User: Which surface does this nanobody cover on its target, the divalent-cation tolerance protein CutA from an Elusimicrobiota bacterium?

Target: MENRYCVCLITAADKNQANKIAEILVEQRLAACVNIIPQIKSIYRWQEKIEKSEEFLLIAKTRSKLSKDIIRAVKEKHTYSVPEVIFTSIEDGSEEYLDWLGANTLFSSNIAPDKEDKSK

Starting nanobody: QVQLQESGGGTVQPGGSLKLSCSAAPEGILSKLDVGWFRQAPGQEREFVAGITVSSGSTYYADSVKGRFTISRDNAMNAVYLQMNSVKAEDTAVYYCAAEDVDDTDTPYGGIDYWGQGTQVTVSS

Folding the sequences together gives this model.
């Protein structure tokens, strides 16, 4: 099966940031749906110390083709210097849901402006 | 290599109907394309009108045309159609067929890959 669709995992620092990122991704058709999971615990090494924080996890369903557009959009809205924006391919799913996903990510806005018209 | 050609434009009275066609080449190419219609009125930015996915043909419409316009695809004819009903003066524009290759992994970013030349629709009394 083609790698047409993917899940994007995004970590946000707080509820306001999580909502803003989720809304922008859906409004710009960069994602069909974004689930927001509150109150995740993050444990990580930062500047040689183990840090612990409470954050938000966003799960966005989208097209693999949009991955760089999503990374750019999230970086514009994120307060972190190294925000988590990672992708995993959807191997399979219900046909009706994947069609809905496709329909809601048709012709996204906030995409790279330099895309060349290949019909020329 | 991929070519899109619009046809069916013309003059129509308010409340009337018009059907636009977008023929694609080479044959069979629509199995790889999400296709949409965009329009541009004089002095305006080109705006999205309607789109149809490559697979089952799920559709999406701009709010301004929902309930009045219908996009459809005929893979056997290698064509996409826009049925325009209950047209209004604000529907006057050049209408463009546009397509995005759904499986292009060489350039993993969005954007329209192919544009047609456009067909004029004029709604006038």
């Amino acid at each position: 099966m083609e790698n047409r669709y993917c899940v994007c995992l995004i970590t946000a620092a707080d509820k306001n940031q999580a909502n803003k990122i989720a809304e922008i991704l859906v409004e710009q058709r960069l994602a069909a749906c974004v689930n927001i999971i509150p109150q995740i615990k993050s444990i990580y090494r930062w500047q040689e110390k183990i840090e612990k924080s409470e954050e938000f996890l966003l799960i966005a369903k989208t097209r693999s083709k949009l991955s760089k557009d999503i990374i750019r959009a999230v970086k514009e809205k994120h307060t972190y210097s190294v925000p988590e924006v990672i992708f995993t391919s959807i191997e399979d799913g219900s046909e009706e849901y994947l069609d809905w996903l496709g329909a809601n990510t048709l012709f996204s806005s906030n995409i790279a402006p330099d895309k060349e018209d290949k019909s020329k | 290599q991929v070519q899109l050609q619009e046809s069916g434009g013309g003059t129509v009275q308010p409340g009337g109907s018009l059907k636009l066609s977008c023929s694609a080449a080479p044959e069979g190419i629509l199995s790889k394309l999400d296709v949409g219609w965009f329009r541009q009125a004089p002095g305006q930015e080109r705006e999205f009108v309607a789109g149809i996915t490559v697979s089952s043909g799920s559709t999406y419409y701009a709010d301004s045309v929902k309930g009045r316009f219908t996009i459809s695809r005929d893979n056997a004819m290698n064509a996409v159609y826009l049925q325009m009903n209950s047209v209004k003066a604000e529907d006057t524009a050049v209408y463009y067929c546009a397509a995005e290759d759904v499986d292009d992994t060489d350039t993993p970013y969005g954007g329209i890959d192919y544009w047609g030349q456009g067909t004029q629709v004029t709604v006038s009394s």

Expert: The modelled site spans the target's N-terminus, R29, the stretch from R63 to K68, a helix face from E95 to A103, and the following loop out to K115. The starting nanobody itself cannot be placed reliably. Numbering is sequential along each chain, with no antibody scheme. All structures and outcomes here are computed rather than measured.

User: How does the binder fare with S55K+G111W?

Expert: Predicted affinity is lower than at the start. The mutant adds a positive charge to CDR2 and a bulky ring to CDR3, but with no dependable pose, contacts cannot explain the loss.

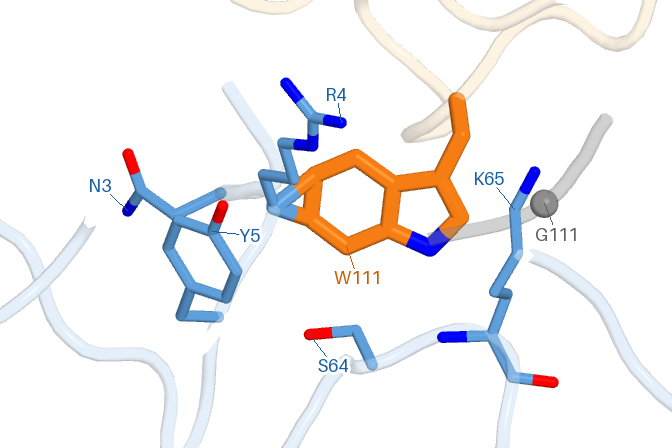
G111W near target R4, Y5 and K65, with the old binder laid onto the new pose, the old side chain gray, the new one orange and target residues blue. Dashes in these pictures mark polar contacts in a single prediction; the discussion ignores those that don't recur across predictions.

User: What about E100W+Y114N?

Expert: This is a poorer predicted binder. CDR3 trades an acid for an aromatic ring, and a ring for a small amide. The placement stays uncertain, and neither replacement can be singled out.

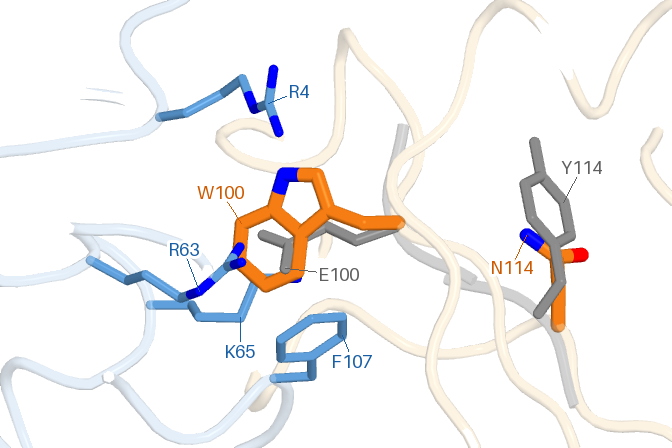
E100W+Y114N near target R4, R63, K65 and F107, with the old binder overlaid on the new pose.

User: And Y109W?

Expert: Predicted affinity is lower. This CDR3 ring grows and loses its hydroxyl, but no trustworthy contacts show why that matters.

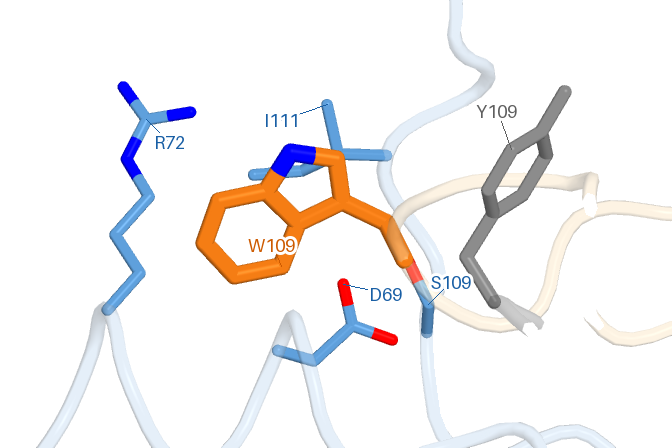
Y109W near target D69, R72, S109 and I111, with the old binder overlaid on the new pose.

User: What does Y60D do?

Expert: It makes a poorer predicted binder. A short acid replaces a broad ring in CDR2, again without a pose firm enough to interpret. The start remains the running best.

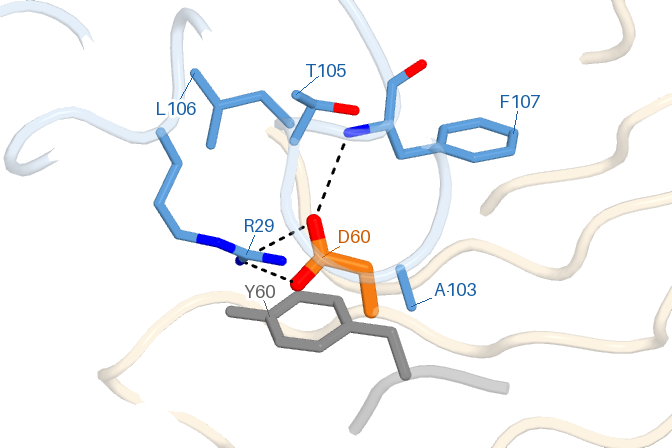
Y60D with target R29, A103, L106 and F107.

User: How about I112V?

Expert: Predicted affinity is higher, and this mutant becomes the running best. The nanobody now has a credible pose, with V112 in CDR3 resting against target F107. Valine is still branched and hydrophobic but one carbon smaller, so it may fit more easily beside that ring.

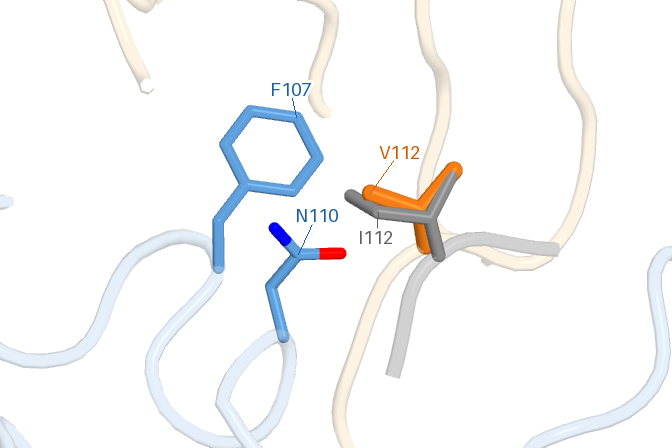
I112V with target F107 and N110.

User: What happens on adding S56L?

Expert: Predicted affinity is about the same, so the replacement is not kept. In CDR2, S56 touches and hydrogen-bonds to target D99. Leucine bonds to it through the backbone and also lies along target E95 and E96. Binder T53 and S58 gain hydrogen bonds to target D99, while binder Y114 leaves target S119. The added contacts bring no clear net benefit.

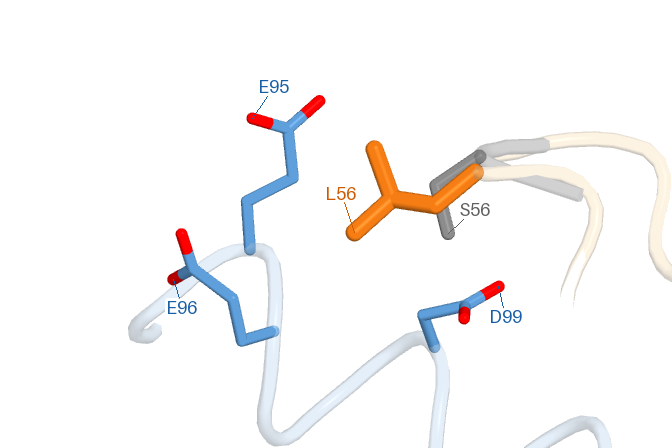
S56L with target E95, E96 and D99.

User: And V54P?

Expert: The mutant is a poorer predicted binder. V54 in CDR2 only grazes target R4, whereas proline presses against it, and the pose moves. Despite new hydrogen bonds, binder D34, Y60 and D101 lose contacts with target L106, R29 and K65, respectively. Binder K66 also approaches the similarly charged target R29. These costs may outweigh the gains.

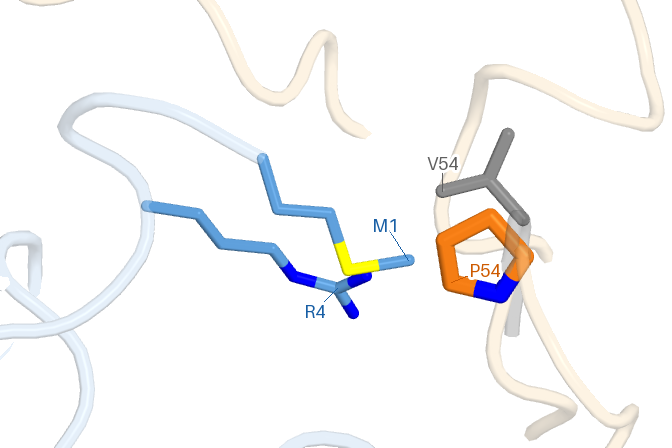
V54P with target M1 and R4.

User: What comes of E100I?

Expert: Predicted affinity is lower. E100 in CDR3 lies against target K65 and F107, forming a salt bridge with the lysine and a hydrogen bond to the phenylalanine's backbone. Isoleucine's side chain can make neither polar interaction, which may be why the pose becomes uncertain.

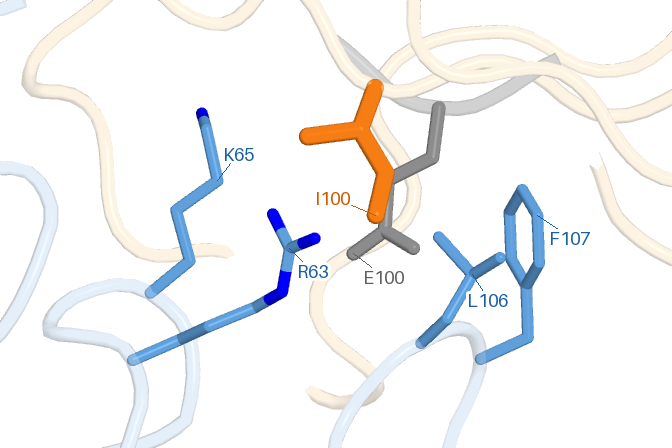
E100I with target R63, K65, L106 and F107.

User: And E100I+D113Y together?

Expert: That is a much poorer predicted binder, with no reliable placement. D113 in CDR3 otherwise forms salt bridges with target K65, K115 and K118. The drop exceeds that of E100I alone, suggesting that this lysine-rich surface favors an acid at binder position 113 too.

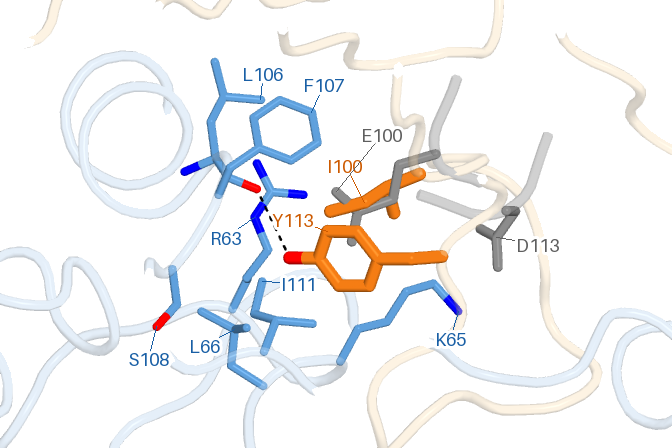
E100I+D113Y with target R63, K65, F107 and S108.

User: How does V102L+V112I fare?

Expert: Its predicted affinity is lower. In the running best, these CDR3 valines touch target R4 and F107, respectively, and enlarging both leaves the pose unresolved. Undoing the helpful I112V is a plausible cause, though V102L may contribute.

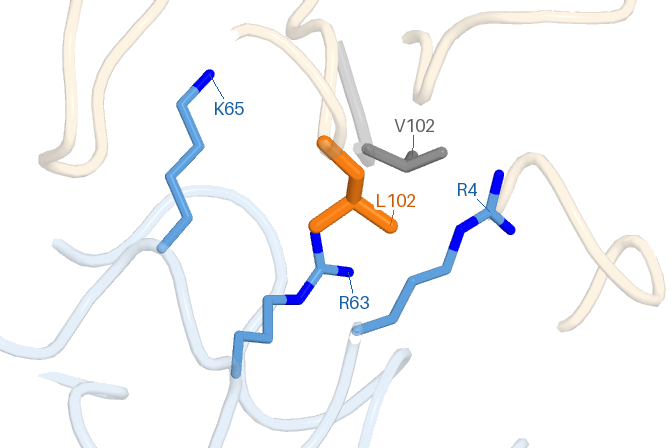
V102L with target R4, R63 and K65.

User: What about V35P+S56L?

Expert: This is a better predicted binder, and both replacements join V112 in the running best. L56 again spreads over target E95, E96 and D99, with binder T53 and S58 bonding to that aspartate. In CDR1, V35 skims target F107, and proline skims target L106 as well, which binder E100 now touches too. Since S56L alone is neutral, P35 seems to matter, by itself or with the leucine. Its faint contacts do not explain the gain, but it might restrain the backbone usefully.

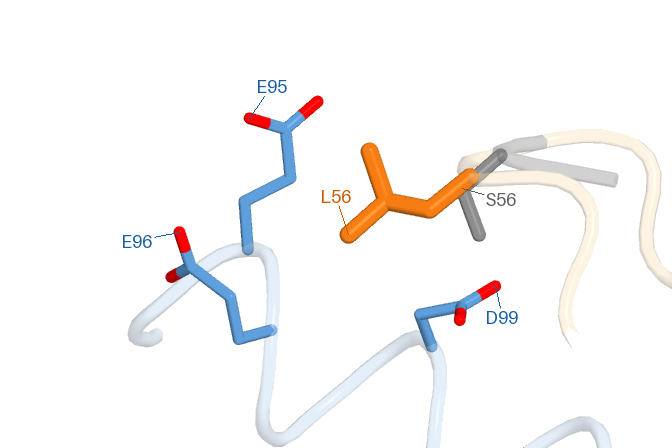
S56L with target E95, E96 and D99.

User: What does D34E+V54P give?

Expert: Higher predicted affinity, making it the running best. D34 in CDR1 forms a salt bridge with target R63 and touches target L106. The longer glutamate pairs with both R4 and R63 on the target, lying against its R4 and F107. P54 only brushes target R4 and Y5.

As the pose shifts, binder T53 settles against target D99 and G102, and binder Y60 exchanges contact with target R29 for a hydrogen bond to target R63. Binder E100 loses its contact with target L106 and its bond to the F107 backbone. Glutamate's reach is a plausible source of the gain, because V54P alone is unfavorable, but that result comes from a different background.

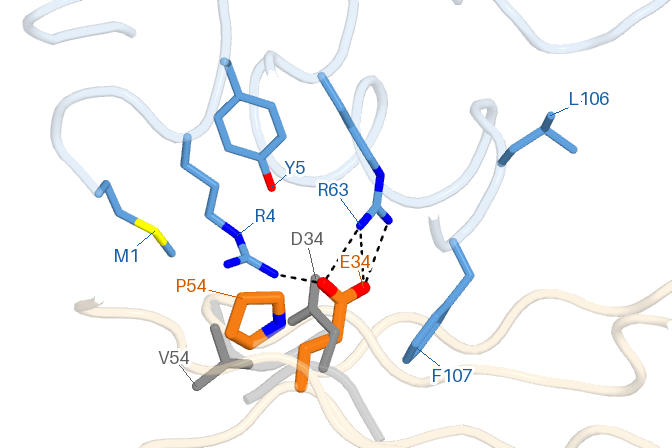
D34E+V54P with target R4, Y5, R63, L106 and F107.

User: And E34L?

Expert: Predicted affinity is lower. Leucine touches target L106 but gives up the salt bridges to target R4 and R63. The binder shifts, gaining some helix contacts through P54 and S55 while losing hydrogen bonds from S58 and Y60. An acid appears to suit these arginines better than a hydrocarbon does.

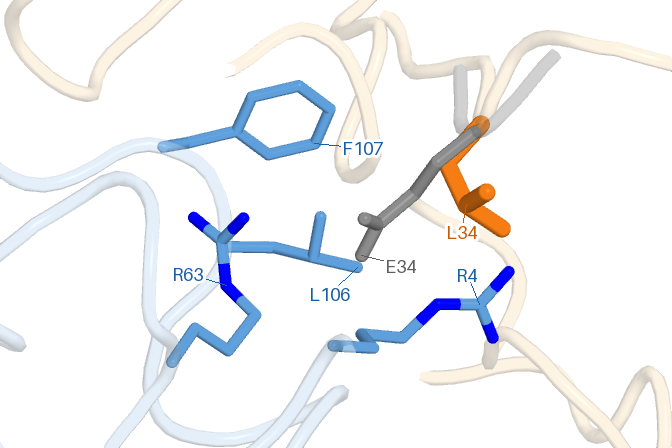
E34L with target R4, R63, L106 and F107.

User: What is the effect of G110S?

Expert: Predicted affinity is essentially unchanged, and the running best keeps glycine. Its backbone bond from CDR3 to target S109 gives way to serine's hydrogen bonds with target K65 and S108. Binder E100 also bonds to target S108, and binder T105 reaches the target's N-terminus. The arrangements seem roughly equivalent.

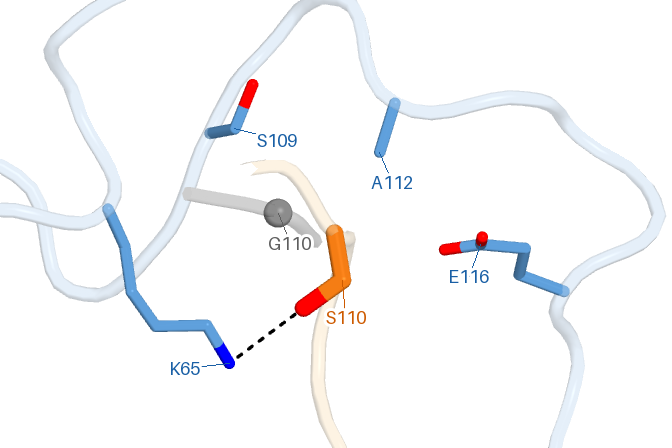
G110S with target K65, S109, A112 and E116.

User: How about A98L+Y109E?

Expert: This CDR3 mutant is a far poorer predicted binder. Binder residue 98 touches target F107 either way, but Y109 leans on target K68, whereas glutamate finds no lasting partner. The pose moves, and although binder E100 gains a salt bridge to target R4, binder G110 loses its bond to target S109 and binder V112 leaves target F107. Crowding by leucine, loss of the tyrosine ring, or both could be responsible.

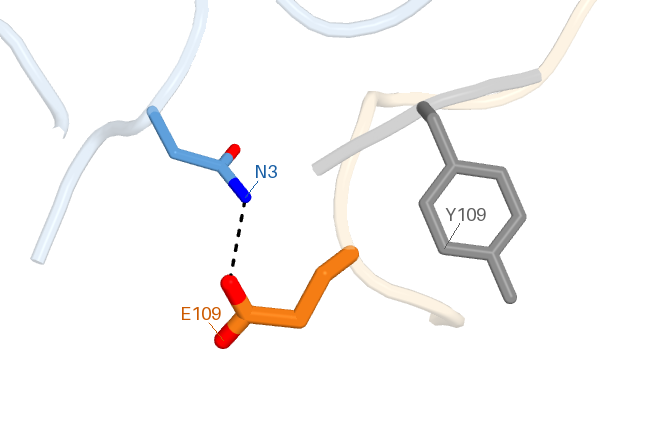
Y109E near target N3, with the old binder overlaid on the new pose.

User: What happens with L56G?

Expert: Predicted affinity is much lower. Glycine retains none of leucine's steady contacts with target E95, E96 and D99. Binder S55 picks up target E95, but binder T53 leaves target G102, and binder G110 loses its bond to target S109. Since serine matches leucine in an earlier background, the problem may be having no side chain at all, or a looser loop.

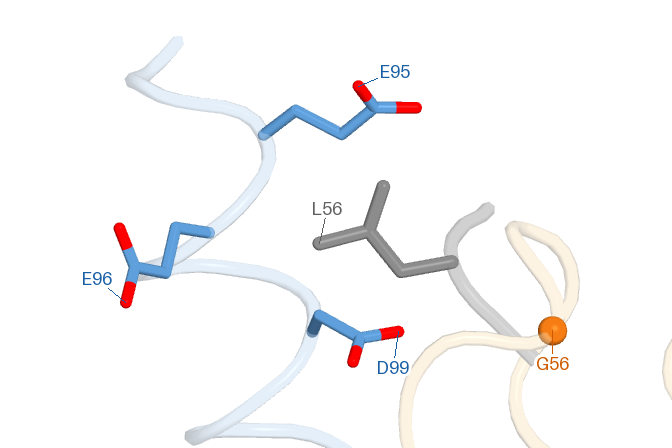
L56G with target E95, E96 and D99.

User: And T53I+E100I?

Expert: The result is a far poorer predicted binder that cannot be placed with confidence. T53 in CDR2 hydrogen-bonds to target D99 and fits against target G102 and A103, while binder E100 pairs with target K65. The isoleucines remove both the hydroxyl and the charge. E100I is already unfavorable in an earlier design, so the share due to T53I is unclear.

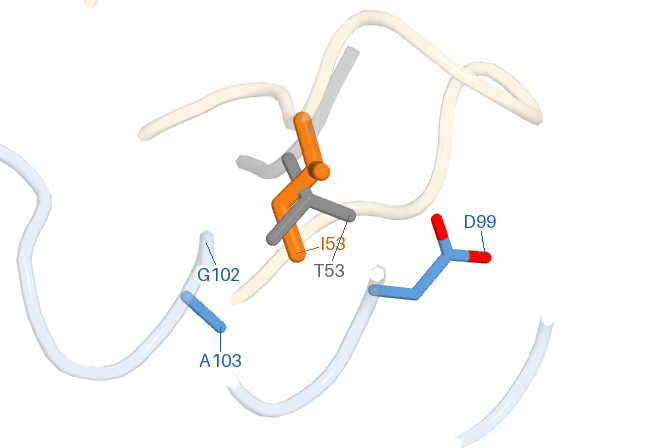
T53I with target D99, G102 and A103.

User: Which design is best overall?

Expert: The one carrying D34E+V35P+V54P+S56L+I112V. It is a far better predicted binder than the start, with a moderately confident modelled interface.

Its sequence: QVQLQESGGGTVQPGGSLKLSCSAAPEGILSKLEPGWFRQAPGQEREFVAGITPSLGSTYYADSVKGRFTISRDNAMNAVYLQMNSVKAEDTAVYYCAAEDVDDTDTPYGGVDYWGQGTQVTVSS

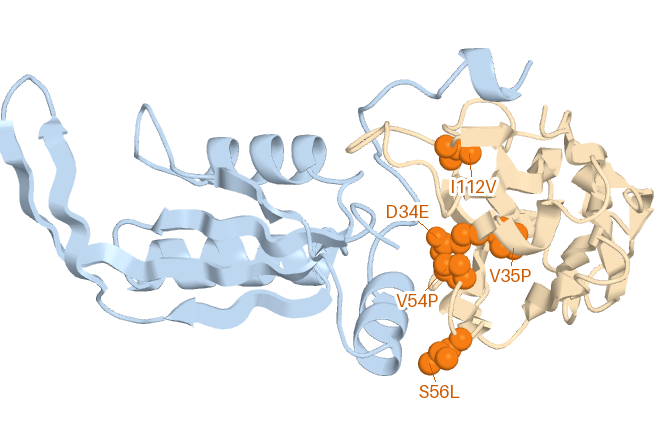
The whole final complex, with the target pale blue, the binder pale orange and side chains that differ from the start as orange spheres.

User: What does this target want from a binder?

Expert: The predictions favor acids facing its basic residues: binder E34 against target R4 and R63, binder E100 against target K65, and binder D113 against target K65 and K115.

Target F107 is surrounded by the binder's framework F38 and F48 along with its compact A98 and V112, where valine is preferred to isoleucine. On the helix, target D99 takes hydrogen bonds from binder T53, S58 and the L56 backbone, while leucine's side chain covers the neighboring surface. Binder tyrosines Y60 and Y109 meet target R63 and K68, respectively. The binder's prolines at 35 and 54 are supported only in combination with other replacements.

In the binder, the predictions argue against making the interface acids hydrophobic, reducing position 56 to glycine, or combining extra bulk at 98 with an acid at 109. Extra contacts alone do not guarantee higher predicted affinity.